A phenylalanine on one helix of bacterial ribosome-binding factor A lay at the heart of the site addressed by this 67-residue minibinder, with nonpolar side chains beside it and arginines around the rim. All structures and effects described here were computed, not measured, and each effect reflects how a predicted interface was rated.

Target sequence: MPRRIERLNEQLKRELAIHIRGGLRDPRIQGVAVTAVRTTPDLNLARVLVRLEGTDAEKRQTLDGLDRAAPFLRRMLGRELRIRRVPELDFREDVSQQRADRIDELLSEVRPEGGWSEEEPDDDGLES

Starting binder: SDEAKYLRLQQLAVGLVASVETLEDAREARRELRAAIRELGMEENRQVQNLLEFFEETIDEFERALQ

Here is the predicted structure of the unmutated complex.
Amino acid sequence: MPRRIERLNEQLKRELAIHIRGGLRDPRIQGVAVTAVRTTPDLNLARVLVRLEGTDAEKRQTLDGLDRAAPFLRRMLGRELRIRRVPELDFREDVSQQRADRIDELLSEVRPEGGWSEEEPDDDGLES
Amino acid sequence: SDEAKYLRLQQLAVGLVASVETLEDAREARRELRAAIRELGMEENRQVQNLLEFFEETIDEFERALQ
């Protein structure tokens, strides 16, 4: 039932984002955004990807707090979505933006203002 | 609106649960949520009553684990 799981993922993402986004207004849970939810086919586990801000230590502290809140969030979701069983929530950092930013930074360092094409044509043309 | 107040209380409750690490944190969390409910005039709202029940059960579990 892939469409049922995809619908569940979308519902979980929306509801979790709403409840957790309050952390942006509450200094105890700052800079948390839910970017994706992926639920296992047996509906036992939902991996919740979150974008985090801060140092590595601050990010771990935030993830620990989300793990503490997971049972509370599951109970709220069960009531709100009227589903028989809410998957266990497994919060993980979404590092996809950090990887994209790192790639962009790398390309800037390797492609100076002179650019690749300027060097290649110069060498290829045997001129200067 | 009651919907906006309820959402704000849900978000506060999530943040409070996430921050409980000690018995003192647990006492403060209960006090803060109840104070916010009172401040917003939501003591008799059915959804808020359910929220408080879930919240206090979660805090009870933390307190038992810390003892």

In the starting design, that phenylalanine, target F72, was surrounded by A13, V14 and V17 of binder helix 1 and by L51, F54, F55 and T58 of helix 3. Target R68 met the end of helix 1 and the following loop. Every mutation was in the binder, and each mutant was built from and compared with the reference, meaning the best design up to that point.

V14I ranked about the same as the starting design and was not kept. Like valine, the isoleucine in helix 1 rested against target F72, L73 and M76. It also reached target H19, and binder Q11 picked up target G23, so there seemed to be room for an extra carbon but little benefit in it.

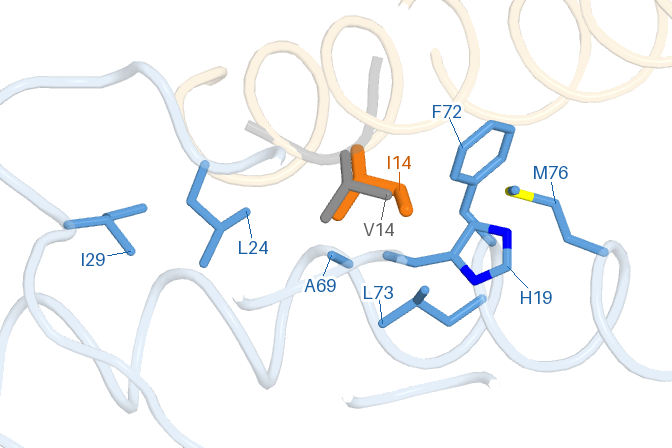
V14I near target H19, F72, L73 and M76, with the old side chain gray, the new one orange and target residues blue. These views use one predicted model apiece and draw its polar contacts as dashes; only those that persist from model to model count as bonds in the text.

A18Y+L51R was expected to reduce affinity sharply. Binder A18 had sat against target I29 and G65, and L51 against target F72 and M76, but the mutant could not be placed reliably. A bulky ring at 18 or a charge on the nonpolar patch at 51 could have been responsible; their effects were not separated.

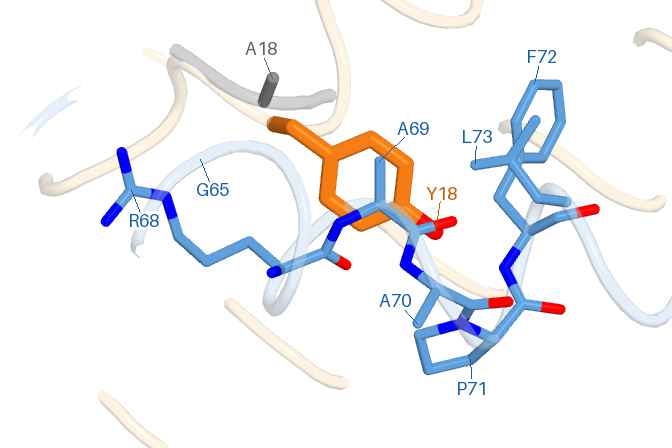
A18Y laid onto the earlier design's pose, with target G65, R68, A69 and F72.

F54I ranked better and became the reference. This helix 3 position kept its contacts with target F72, R75 and R79 and added M76. Binder Q10 gained a hydrogen bond to target H19, while binder E57 lost its salt bridge to target R75. A branched aliphatic side chain may have fitted beside F72 more easily than another ring.

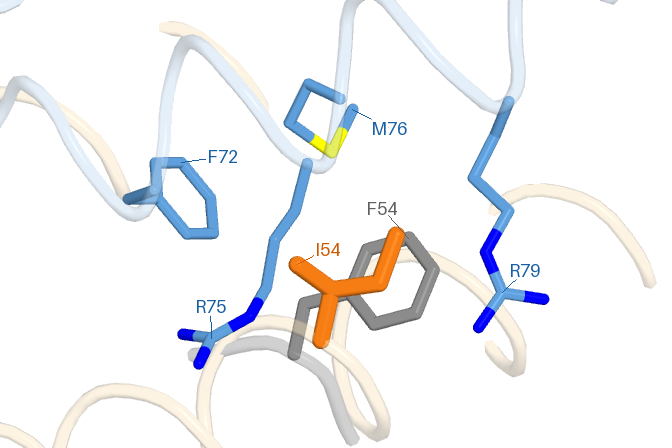
F54I among target F72, R75, M76 and R79.

The F55N mutant was expected to be a weaker binder. The phenylalanine had packed against target F72, which the asparagine only grazed. Salt bridges appeared from binder E53 and E57 to target R79 and R75, respectively, but apparently could not make up for the lost nonpolar contact.

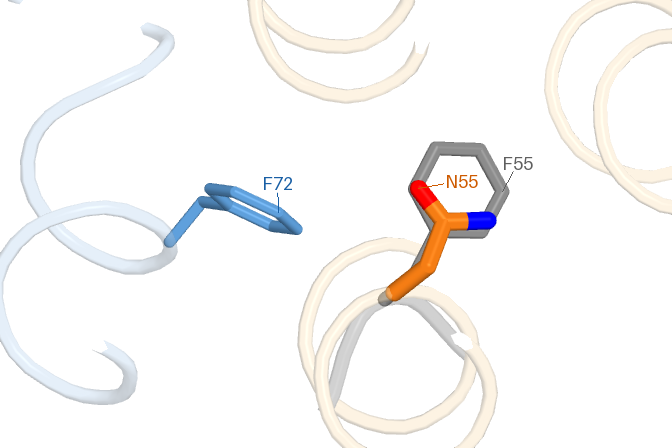
F55N beside target F72.

E61D left the ranking essentially unchanged and was not adopted. Either acid at this helix 3 position formed a salt bridge with target R75, so the shorter side chain seemed to do the same job. An added bridge between binder E53 and target R79 brought no evident advantage.

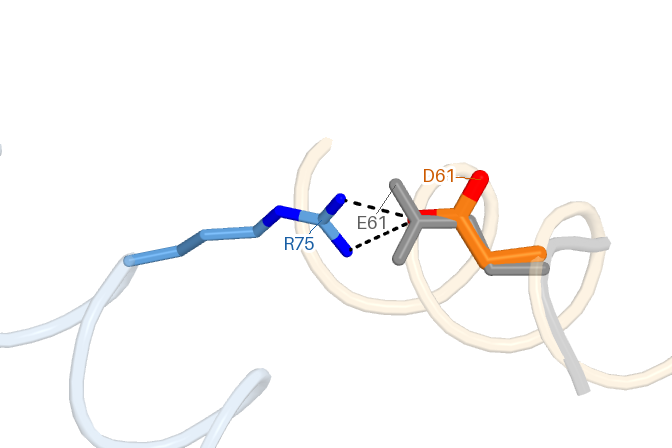
E61D beside target R75.

A18K ranked far worse. In the reference, this alanine at the end of helix 1 lay against target G65, with its backbone hydrogen-bonded to target R68. No dependable arrangement emerged for the mutant, but a long, positive side chain plausibly suited neither the close approach nor the nearby arginine.

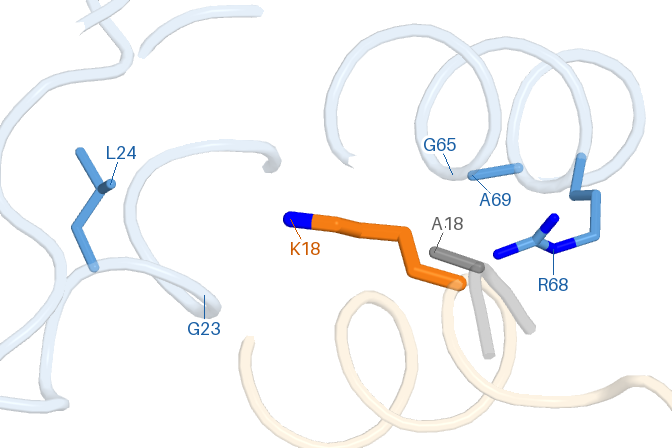
A18K with target L24, G65, R68 and A69.

Y6F was expected to enhance affinity and was carried forward with F54I. The tyrosine in helix 1 had only brushed target M76 and E80, and the phenylalanine made no consistent contact. Target M76 gained contact with binder V14 and lost it with I54, and binder Q10 lost its hydrogen bond to target H19. These shifts did not clearly explain the gain.

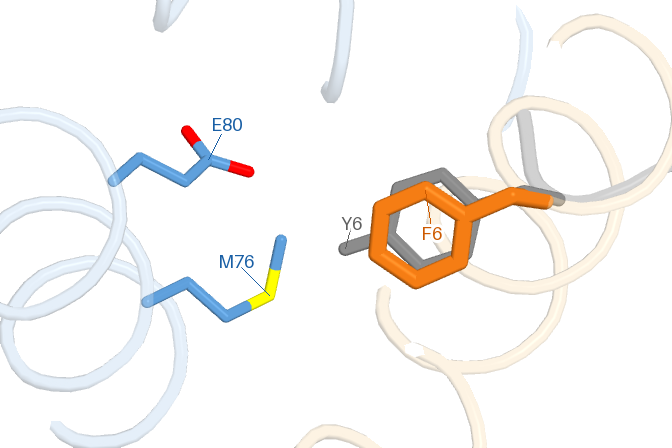
Y6F with target M76 and E80.

Q49K made no appreciable difference to the ranking, and the reference stood. Neither glutamine nor lysine at this helix 3 position engaged the target in a sustained way, which probably explained why the added charge was tolerated.

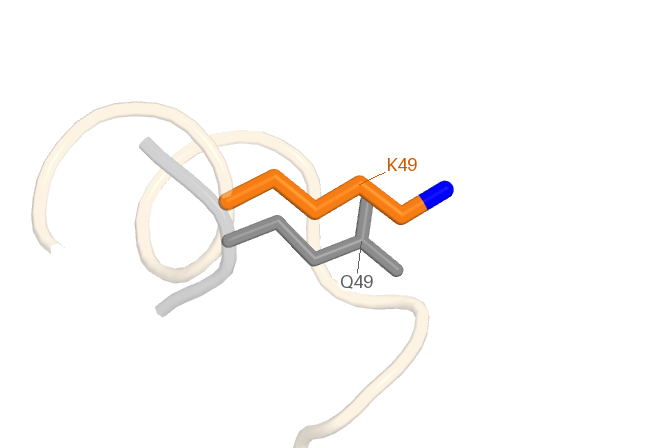
Q49K, with no target residue close enough to be drawn.

G15L+T58Y ranked worse. In helix 1, the glycine had skimmed target G23 and L24, whereas the leucine reached D26, R28 and I29, and binder E32 paired with target R28. In helix 3, the tyrosine stayed on target F72 but exchanged the threonine's hydrogen bond to R75 for one to the R68 backbone. Binder L51 and F62 came away from target F72 and R68, respectively, suggesting that added bulk at one or both sites had disturbed the existing packing.

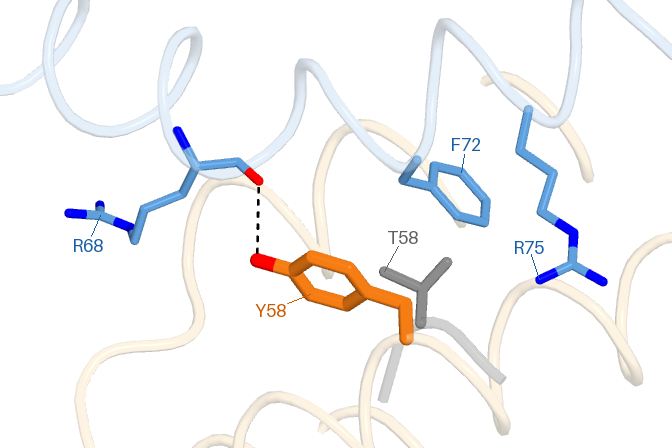
T58Y with target R68, F72 and R75.

With E32I, the design was expected to be a much weaker binder. The glutamate in helix 2 had formed a salt bridge with target R25, while the isoleucine found no lasting partner. Binder L7 also lost contact with target I18. The charge pair may have helped position the binder, although an effect on its own fold was also possible.

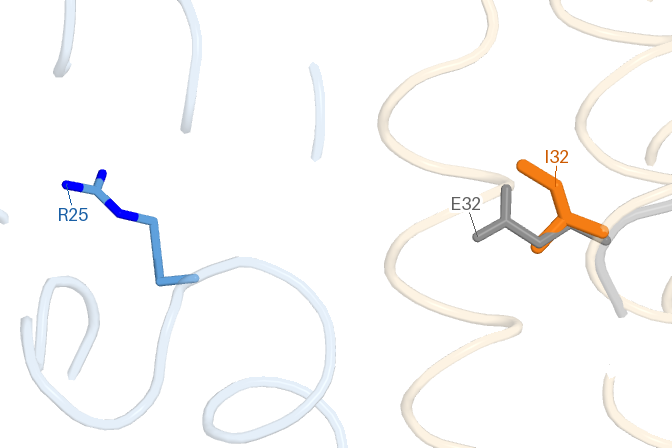
E32I beside target R25.

A18I+E61H ranked better, and both mutations entered the reference. Binder I18 preserved the contact with target G65 and the backbone hydrogen bond to R68, and extended to the nonpolar L24 and L66. Binder H61 made no persistent contact, and target R75 now paired with binder E57, having lost its links to E61 and T58. Binder V14 reached target H19, and binder E21 traded packing on target R68 for a hydrogen bond to target Q61. This mutant alone could not assign the gain to either mutation.

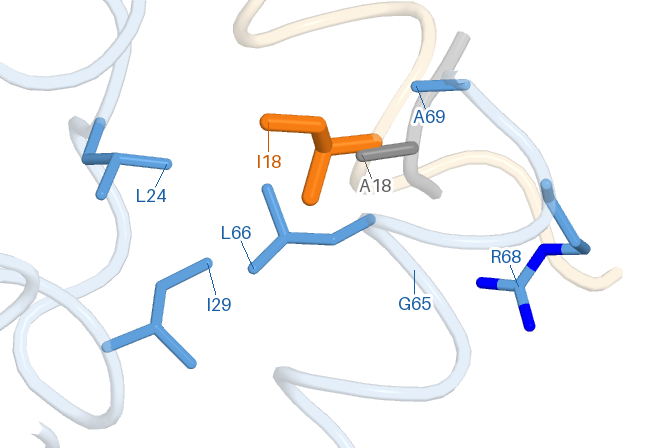
A18I among target L24, I29, G65, L66 and R68.

The reversion I18A ranked about level with the reference, which therefore kept its isoleucine. Alanine gave up target L24 and L66, and the contacts of binder V14 and E21 changed back. The extra packing thus appeared dispensable, pointing to E61H as the likelier source of the preceding gain.

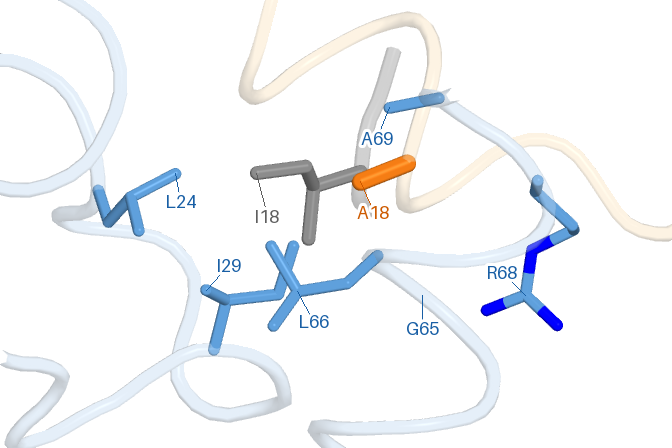
I18A among target L24, I29, G65, L66 and R68.

F62H was expected to leave affinity much as it was, and was not retained. The histidine in helix 3 lay against target R68 as the phenylalanine had, and added a hydrogen bond to its backbone. Packing was lost between binder I18 and target L24 and between binder N50 and target R79. Either ring seemed adequate beside R68.

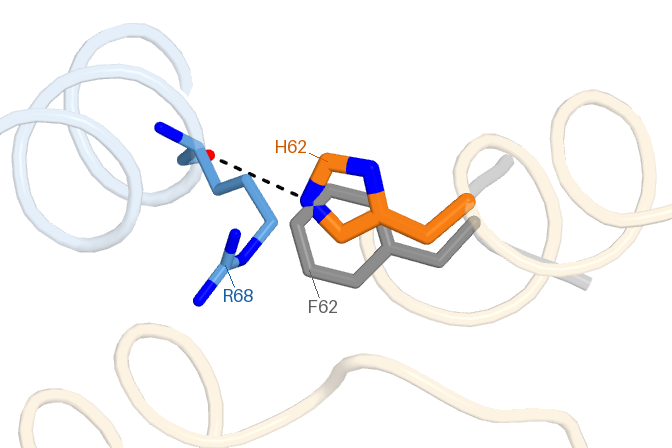
F62H beside target R68.

I54V ranked worse. The isoleucine had been touching target F72 and R75, and the valine touched both as well as R79, so the list of partners did not explain the drop. The smaller side chain may have filled the space less snugly.

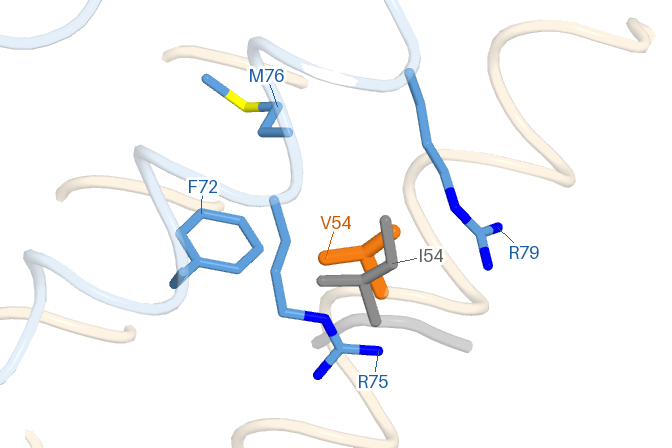
I54V among target F72, R75, M76 and R79.

I54A was expected to reduce affinity too. Alanine held on to target F72 but no longer reached R75, and binder I18 shifted from target L24 to I29. With phenylalanine, valine and alanine all ranking below isoleucine, the position appeared to prefer an aliphatic side chain of intermediate bulk.

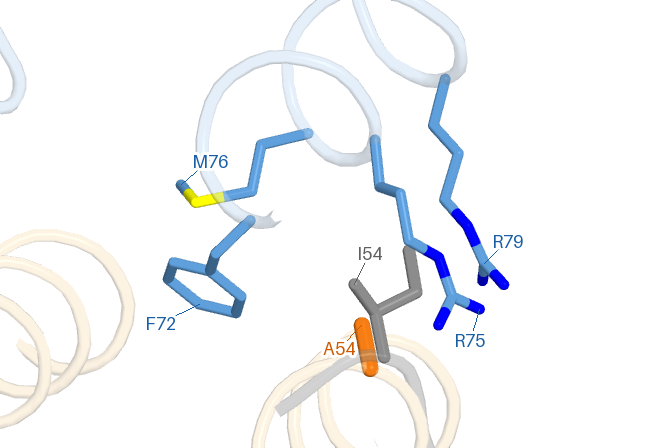
I54A among target F72, R75, M76 and R79.

E57I+H61E was expected to give a weaker binder. The salt bridge to target R75 moved along helix 3 from position 57 to 61, leaving I57 in marginal contact with the arginine, and binder N50 stopped packing against target R79. A bridge from 61 was seemingly no substitute for the earlier arrangement, though either mutation could have carried the cost.

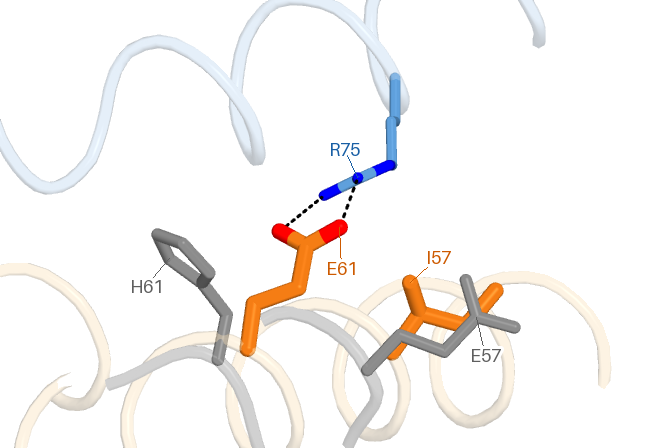
E57I+H61E beside target R75.

V14W ranked far below the reference. Tryptophan retained target I20, F72 and L73 and reached I29 and A69, but lost H19 and M76. Along helix 1, binder Q10 left target H19, binder Q11 lost its hydrogen bond to the backbone of target I18, and binder I18 left target L24. The large ring probably displaced the helix, at a cost that new contacts from binder S19 to target R28 and from binder I54 to target M76 did not repay.

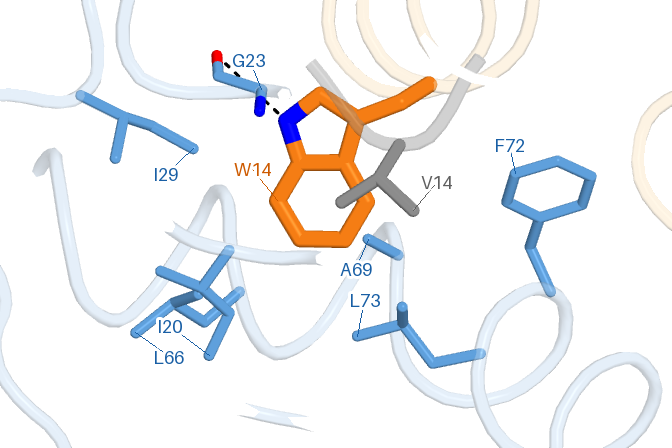
V14W among target I20, I29, A69, F72 and L73.

N50D ranked on a par with the reference and was not taken up. The asparagine in helix 3 had both hydrogen-bonded to and packed against target R79. Aspartate formed a salt bridge instead, apparently an even exchange, while binder I18 lost touch with target L24.

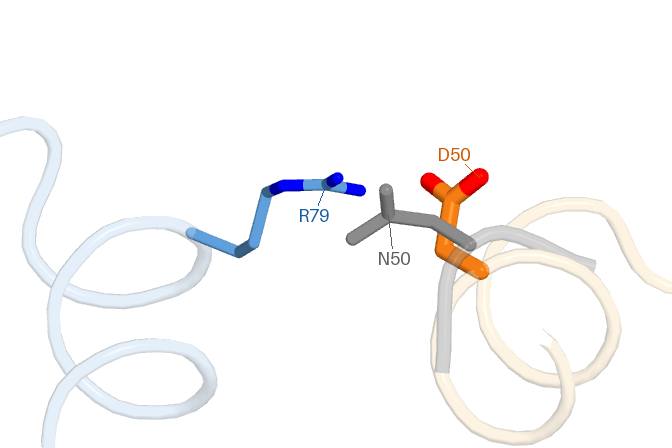
N50D beside target R79.

The best design overall carried Y6F+A18I+F54I+E61H. It ranked far better than the starting design, and its interface was predicted with confidence.

Final binder: SDEAKFLRLQQLAVGLVISVETLEDAREARRELRAAIRELGMEENRQVQNLLEIFEETIDHFERALQ

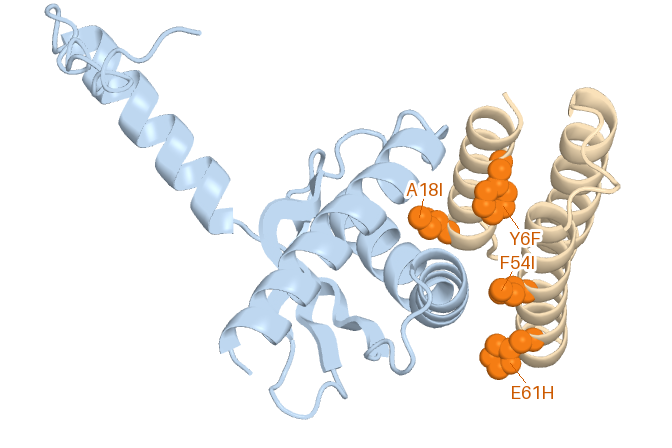
The final complex, with the target pale blue, the binder pale orange and side chains that differ from the start as orange spheres.

Taken together, the predictions favored a closely fitted, mostly nonpolar enclosure for target F72, built from binder A13, V14, V17, L51, I54, F55 and T58. They preferred valine or isoleucine at 14, isoleucine at 54 and phenylalanine over asparagine at 55. Binder position 18 accepted alanine or isoleucine, with its backbone bonded to target R68, and phenylalanine was preferred to tyrosine at 6 for reasons that remained unclear.

At the rim, the favored designs gave the target's arginines partners: binder E32 for R25, E21 and a ring at 62 for R68, E57 for R75 with histidine at 61, and asparagine or aspartate at 50 for R79. Extra salt bridges alone did not reliably improve the ranking. The predictions argued most strongly against tryptophan at 14, lysine at 18, isoleucine in place of the acid at 32 and the A18Y+L51R pair, and also against shrinking 54 or introducing G15L+T58Y or E57I+H61E.